The target is a DUF1292 domain-containing protein from Clostridiaceae.

Target sequence: MKDKIYSFRNENGDLLSYIVKEQLSVNSNDYIIMTPEKNKSKIEVYKYNYDEDNEALELVDDEKTIKMLKTISKVM

Starting nanobody, numbered sequentially along the chain: QVQLQESGGGLVQPGGSLRLSCAASGFTIDNYVMGWFRQAPGKEREFVAASILILDITNYADSVKGRFTISTDNAKNTVYLQMNSLNSGDTAVYYCAAGEPSSPRRLRWSDLDYWGQGTQVTVSS

Modelled complex:
């Protein structure tokens, strides 16, 4: 089976590619749990954010949120 | 050659429905932010709906939630906007737009890479 690959550019214009492992919706927040293709032992969590002017995927590094997601996730 | 081509606009009565289509060529839509925007005369362009297909994420402006539905047909490389319960406030030129996703930056609507020519939707009795 092929992995679902999500790619985006960072602030420097580098194309980064991630394997999408899990997507969770919790309290109206959307979280994407991904592992970098270049470092498959690392797990990163991104939050999908938007407002009237913008949308973004933002890295989650808050310990409280990470702890909460670990109680729900199948891959963390 | 990259193109977005909207279709499906027209004149409709209040309470009516329309479905807009946006056919994309020159790229595949699955990893992009695909969006619908509108501009009424004398007003700034405003966000209506957006989707990131590969992530199954959708968002709507509050003014259209429950009435409008964005969807995609990846095999046809096409994005749709189903508009129900239309009212006079929905009268505008509707634009399809596409942007390559970025992180950690916010994606400004004015910075989207590709825009269609627009299709007019007019709601009048």

All structures and outcomes here are predicted rather than measured, and real binding may differ.

The first variant combines I54→E, I57→W, N59→D and S103→R, and is predicted to be a far worse binder than its parent, the starting nanobody. In the parent's CDR2 loop, I54 rests against target K4 and Y6, I57 against target Y48, and N59 against target Y50. In CDR3, the small S103 sits by target F8 and L57. The variant cannot be placed reliably on the target. Added charge and bulk could both disturb these contacts, but no single swap can be blamed. The parent stays.

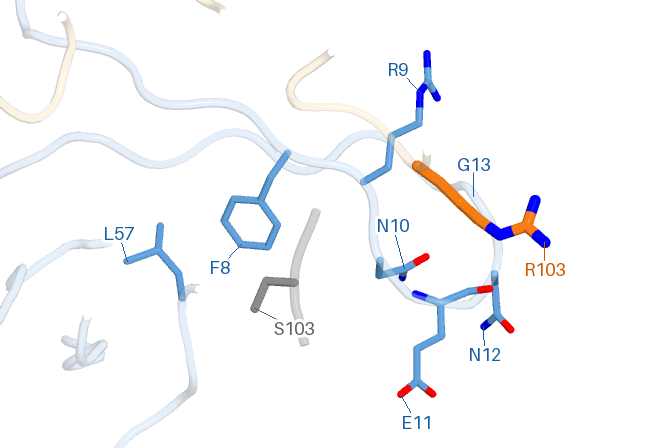
S103→R laid onto the parent's pose, with the old side chain gray, the new one orange, and target residues including F8, R9 and L57 blue. Only one of the repeated predictions is pictured each time, with dashes for its possible hydrogen bonds; the text counts only contacts that most of the models share.

A50→K is expected to leave the complex about as strong as before. In CDR2, A50 has no lasting contact, whereas the longer lysine reaches target E55 and forms a salt bridge. Elsewhere, binder N31 loses its packing against target Y6, and binder S103 its hydrogen bond to the backbone of target L57. These losses may offset the new charge pair, and the swap is not kept.

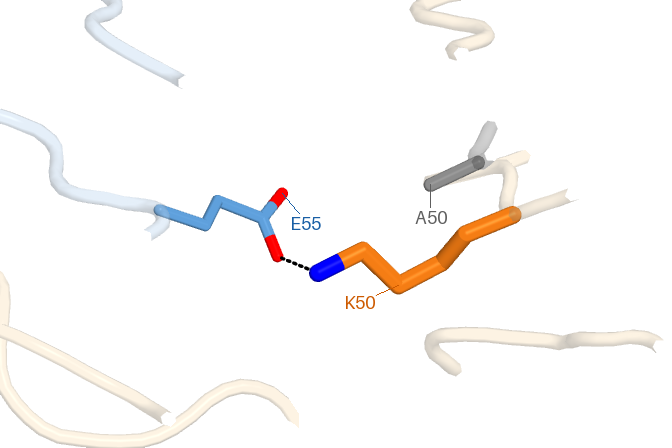
A50→K beside target E55.

N31→V appears detrimental to predicted binding. This CDR1 asparagine lies against target Y6 and hydrogen-bonds to the backbone of target S7. Valine has no polar side-chain group to do the same, which may be the cost, though the variant's pose is too uncertain to tell. N31 stays.

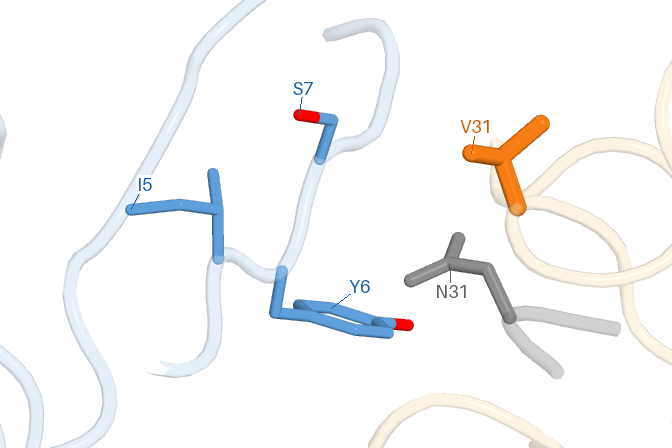
N31→V beside target I5, Y6 and S7.

Together, N31→M, L55→Y, S102→E and R108→N yield a binder expected to grip the target far less firmly than the parent. Binder L55, in CDR2, nestles against target Y6 and I32, while S102 and R108 in CDR3 only graze the target. No dependable pose emerges. Losing the asparagine or crowding the leucine's site could explain this, but the effects cannot be separated, and all four swaps are dropped.

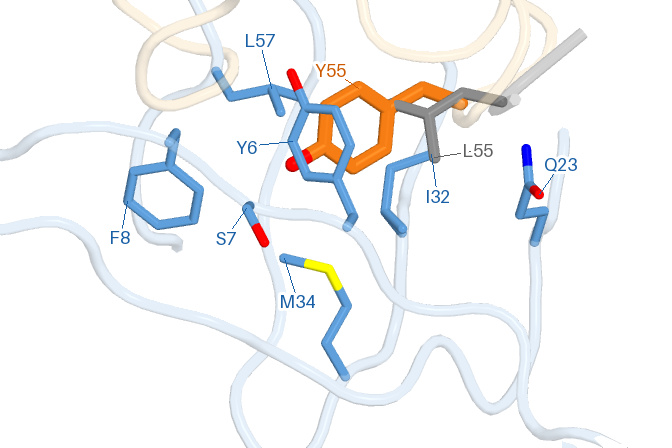
L55→Y laid onto the parent's pose, near target Y6, Q23 and I32.

Against this target, the variant with I54→F, P101→V, S102→T and W109→Y is modelled as a worse binder than the parent. In CDR3, P101 lies against target Y6 and F8 and makes a backbone hydrogen bond with target R9, while W109 covers target E52, D53 and E55. Proline restricts a loop's shape, so valine might loosen CDR3. With four swaps and no trustworthy pose, that remains a guess. The parent is retained.

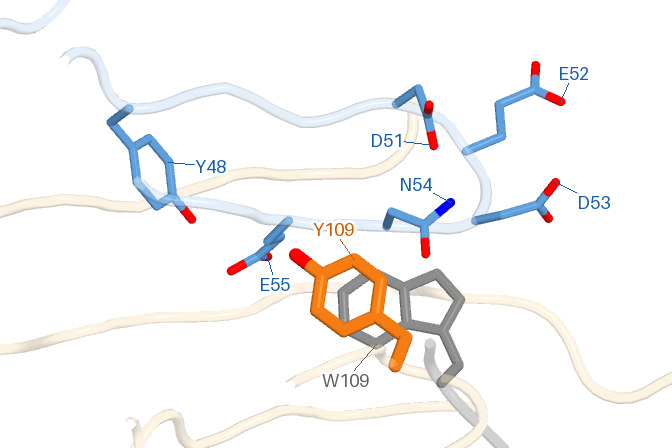
W109→Y laid onto the parent's pose, near target E52, D53, N54 and E55.

Introducing N31→L lowers the predicted affinity. Leucine is close to asparagine in size and shape, but its side chain cannot hydrogen-bond to the backbone of target S7. As with valine, the binder's placement becomes uncertain, suggesting that polarity matters here. The swap is set aside.

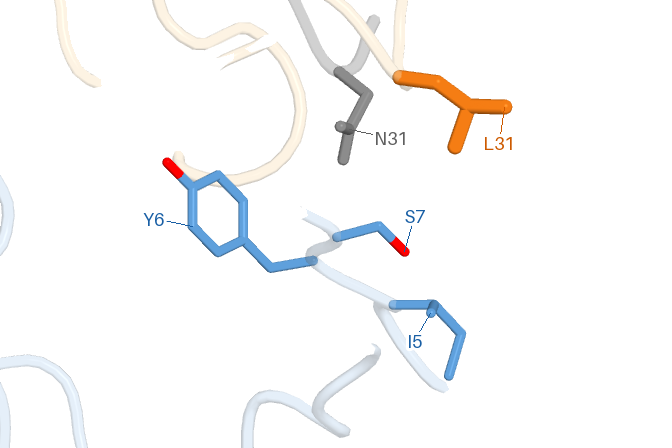
N31→L next to target I5, Y6 and S7.

Next is N59→E: probably a worse binder, by the prediction. The parent's neutral N59 leans on the ring of target Y50. Glutamate is longer and brings a negative charge toward the target's acidic run of D51, E52, D53 and E55. Repulsion is plausible, although there is no reliable pose to show it. N59 is kept.

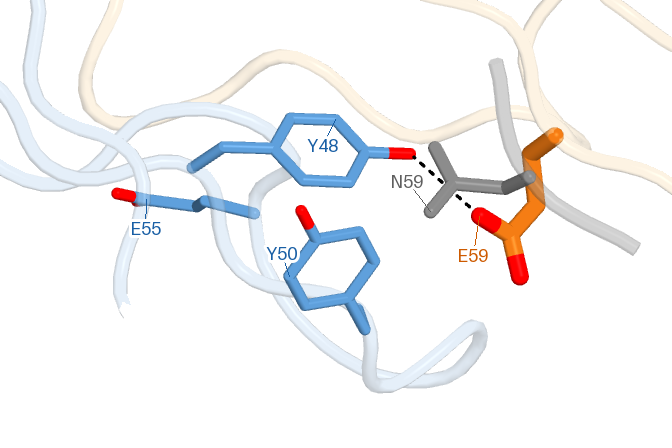
N59→E with target Y48, Y50 and E55.

The set I54→V, E100→S, P104→V and R106→H is expected to weaken the complex. In the parent's CDR3, E100 forms a salt bridge with target R9, R106 forms one with target E58, and P104 touches target E11. Serine and a mostly neutral histidine are poor substitutes in charge pairs. Either valine could also contribute, and the new contacts cannot be read with confidence. None of these swaps carries forward.

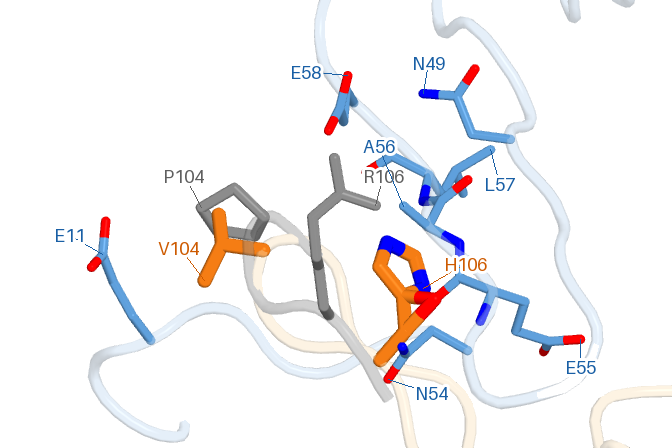
R106→H and P104→V, with target residues including E11, N54, A56 and E58.

The combination of L55→P, S103→Q, P104→M and R105→A appears severely detrimental to modelled binding. Binder L55 hydrogen-bonds through its backbone to target Q23, and proline would constrain that backbone and remove its amide hydrogen. Glutamine at 103 needs more room beside target F8 and L57, whereas binder R105 only brushes the target. The variant has no clear docking position, so the cause is unresolved and the parent stands.

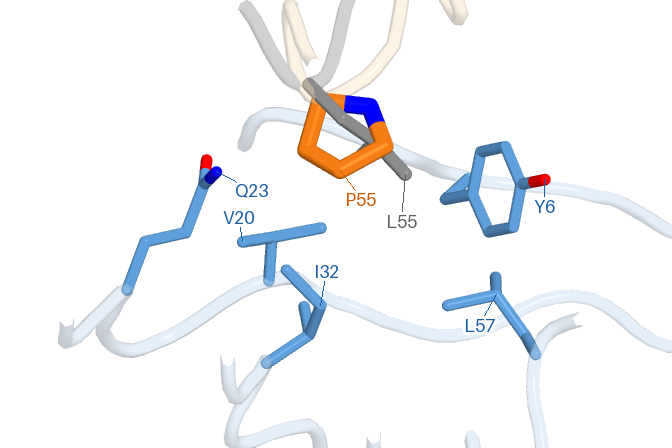
L55→P laid onto the parent's pose, near target Y6, Q23 and I32.

W109→Y alone yields a binder predicted to grip the target more firmly than the parent. Tyrosine keeps the packing against target E52, D53 and E55 and extends it to N54. The hydrogen bond to the backbone of target E52 gives way to a backbone pairing with D53 and a hydrogen bond to E55. Nearby, binder R106 gains a hydrogen bond to target N54, and binder L107 settles against target E55. A smaller ring with a hydroxyl seems to suit this polar turn. This variant becomes the parent, and its result suggests that the earlier set containing W109→Y suffered from the accompanying swaps.

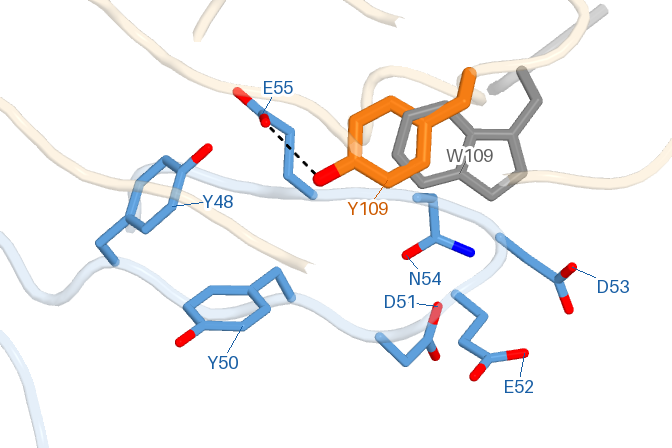
W109→Y with target Y48 and the stretch from Y50 to E55.

The N31→F variant is computed to be a far worse binder than this new parent. Here binder N31 both touches target S7 and hydrogen-bonds to its backbone. Phenylalanine is nonpolar and much bulkier, and it leaves no credible pose. As with valine and leucine, a hydrophobic group seems ill suited to this part of the target strand. N31 remains.

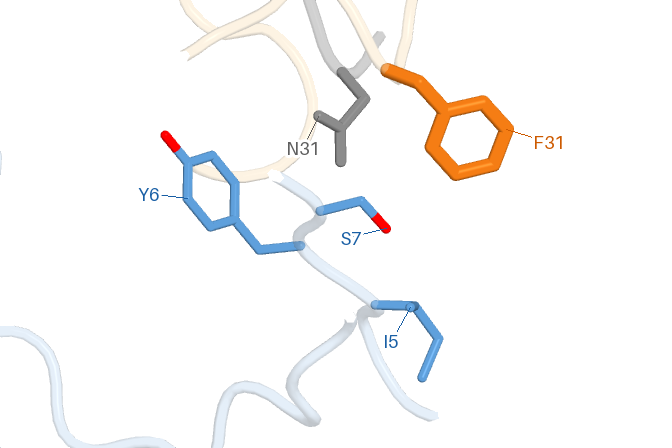
N31→F alongside target I5, Y6 and S7.

Introducing V33→Y, L55→A, I57→Y and R106→A sharply lowers the expected affinity. The tyrosines add bulk where V33, in CDR1, meets target E55 and where binder I57 meets target I32 and Y48. The alanines remove side chains that reach target Y6 and E58. Crowding and lost contacts may both matter, but the pose is too doubtful to say, and the variant is discarded.

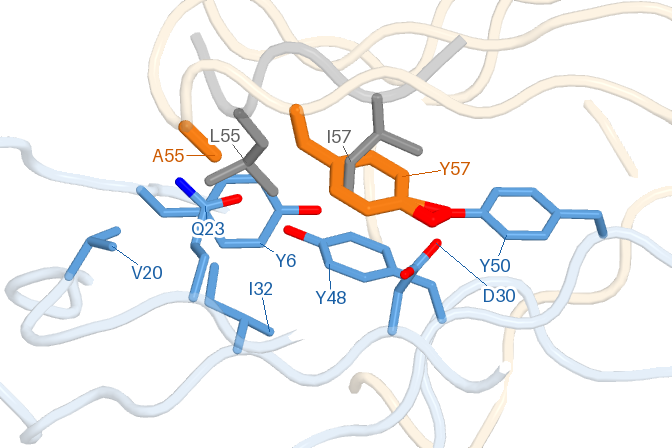
I57→Y and L55→A, with target residues including Y6, Q23, I32 and Y48.

Now Y109→R: probably a worse binder, according to the model. Arginine might look like a natural partner for the target's acidic turn, yet it finds no stable contact. The tyrosine's packing and hydrogen bonds disappear, as do CDR2's backbone hydrogen bonds to target K4 and Q23. Since tryptophan and tyrosine both engage this turn, a ring seems more useful here than a positive charge. Y109 stays.

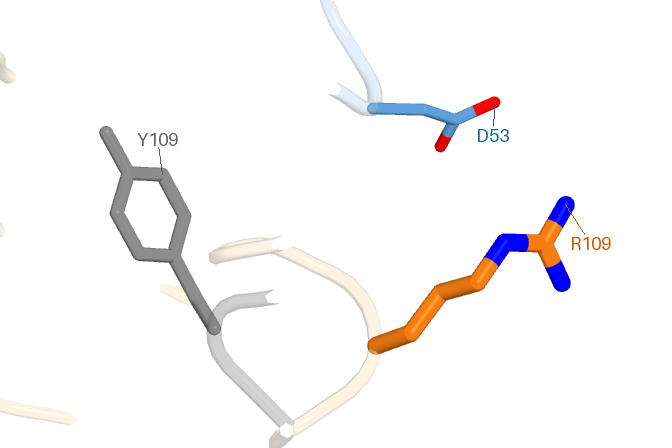
Y109→R near target D53, with the parent laid onto the variant's pose.

L107→R is expected to strengthen the complex. This CDR3 position keeps its backbone hydrogen bond with target E55, and arginine makes a salt bridge to that glutamate where leucine merely lay against it. Binder S102 gains hydrogen bonds to target Y6 and E55, and binder S103 pairs with the backbone of target L57. Binder N31 loses its contacts with target S7, so that hydrogen bond is not indispensable. The charge may pay off because the backbone already holds it beside its partner. The parent now carries R107 and Y109.

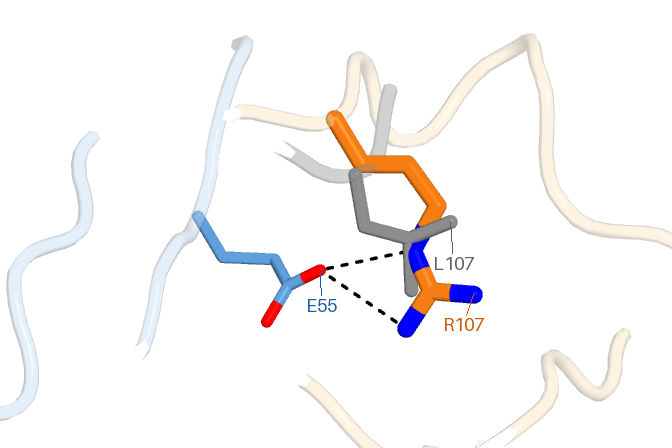
L107→R beside target E55.

Combining N31→S, P104→F, R107→D and R108→F appears harmful to predicted binding. Aspartate at 107 loses both the salt bridge and the backbone bond with target E55, and the whole binder shifts. Binder S31 touches target Y6, and F104 meets target E11 where proline met F8, while binder F108 makes little contact. Reversing a charge beside an acidic patch is a likely cause, though it is not tested alone. The parent is unchanged.

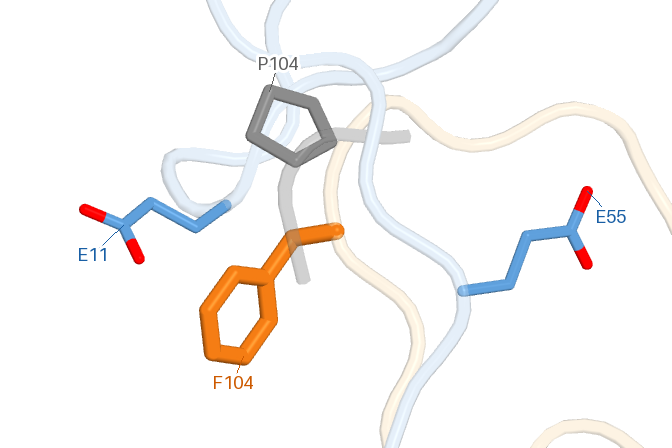
P104→F with target E11 and E55, the parent laid onto the variant's pose.

I52→P yields a binder modelled to hold the target less firmly than the parent. Both residues at this CDR2 position rest against target Y48. Binder Y109 loses its packing against target E52, but binder F47 and I57 gain contacts, so the contacts do not clearly explain the result. Proline may strain the local backbone. The swap is not kept.

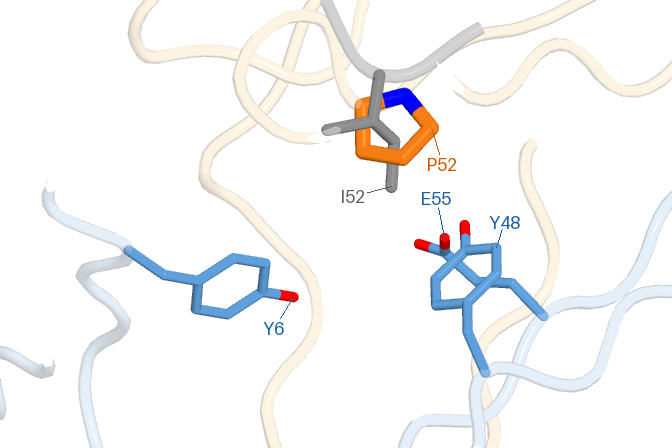
I52→P with target Y6, Y48 and E55.

For this target, the variant with I52→F, I54→K, S102→R and S103→A is predicted to be a far better binder than the parent. Binder F52 spans target Y6, Y48 and L57, where isoleucine reached only Y48. Binder K54 keeps the packing against target K4 and Y6, adds I5, and hydrogen-bonds with K4 and the backbone of I5. Binder A103 tucks against target F8, Y46 and L57, and its backbone pairs with target R9 instead of L57. Binder R102 gives up serine's hydrogen bonds and only skims the surface. Fuller coverage of the target's hydrophobic residues is a reasonable explanation, but the credit belongs to the set, and all four swaps are kept.

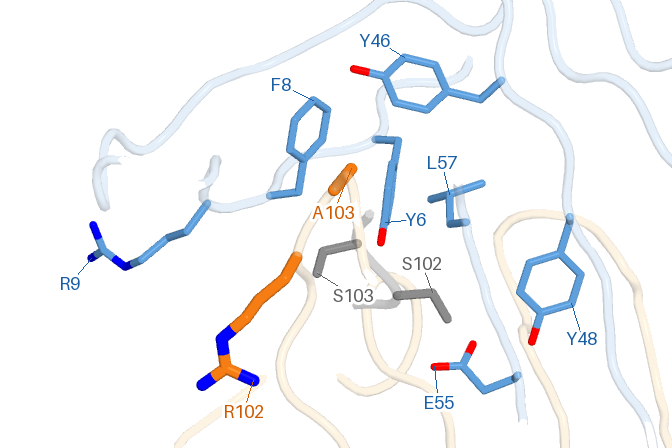
S103→A and S102→R, with target residues including Y6, F8, R9, Y46 and L57.

That variant is the best overall, carrying I52→F, I54→K, S102→R, S103→A, L107→R and W109→Y. It is predicted to bind far better than the starting nanobody, and its interface is modelled with confidence.

Final sequence: QVQLQESGGGLVQPGGSLRLSCAASGFTIDNYVMGWFRQAPGKEREFVAASFLKLDITNYADSVKGRFTISTDNAKNTVYLQMNSLNSGDTAVYYCAAGEPRAPRRRRYSDLDYWGQGTQVTVSS

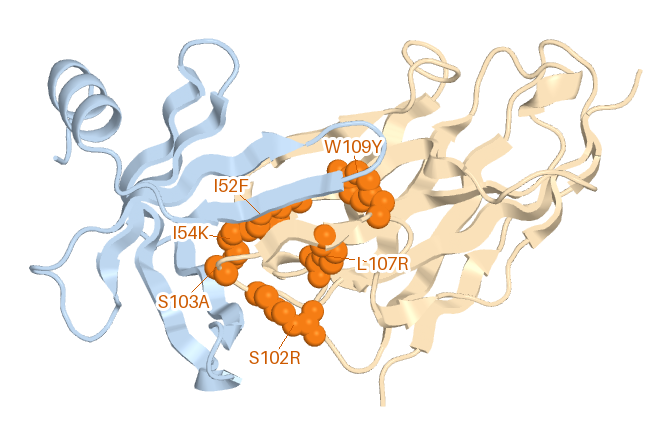
The final complex, with the target pale blue, the binder pale orange, and side chains that differ from the start as orange spheres.

The predictions favor a binder that covers two neighboring surfaces. On the target's strands, Y6, F8, Y46, Y48 and L57 are met by an aromatic ring at binder position 52, proline at 101 and a small side chain at 103. Binder L55 and I57 extend the hydrophobic packing, and binder K54 lies along target K4 to Y6. These preferences rest on combined swaps and modelled contacts, so each is tentative. Single swaps give firmer evidence at the target's acidic stretch from D51 to E58, where the predictions favor tyrosine at binder position 109 and arginine at 107. The original binder R106 adds a salt bridge to target E58.

The predictions also favor keeping the binder's neutral, polar asparagines at 31 and 59. They argue against hydrophobic side chains at 31, glutamate at 59, proline at 52 and arginine at 109, and less certainly against bulk at 103 or an acid at 107. Positive charge near the acidic stretch has to be well placed: it is predicted to help at 107, make little difference at 50, and hurt when it displaces the ring at 109.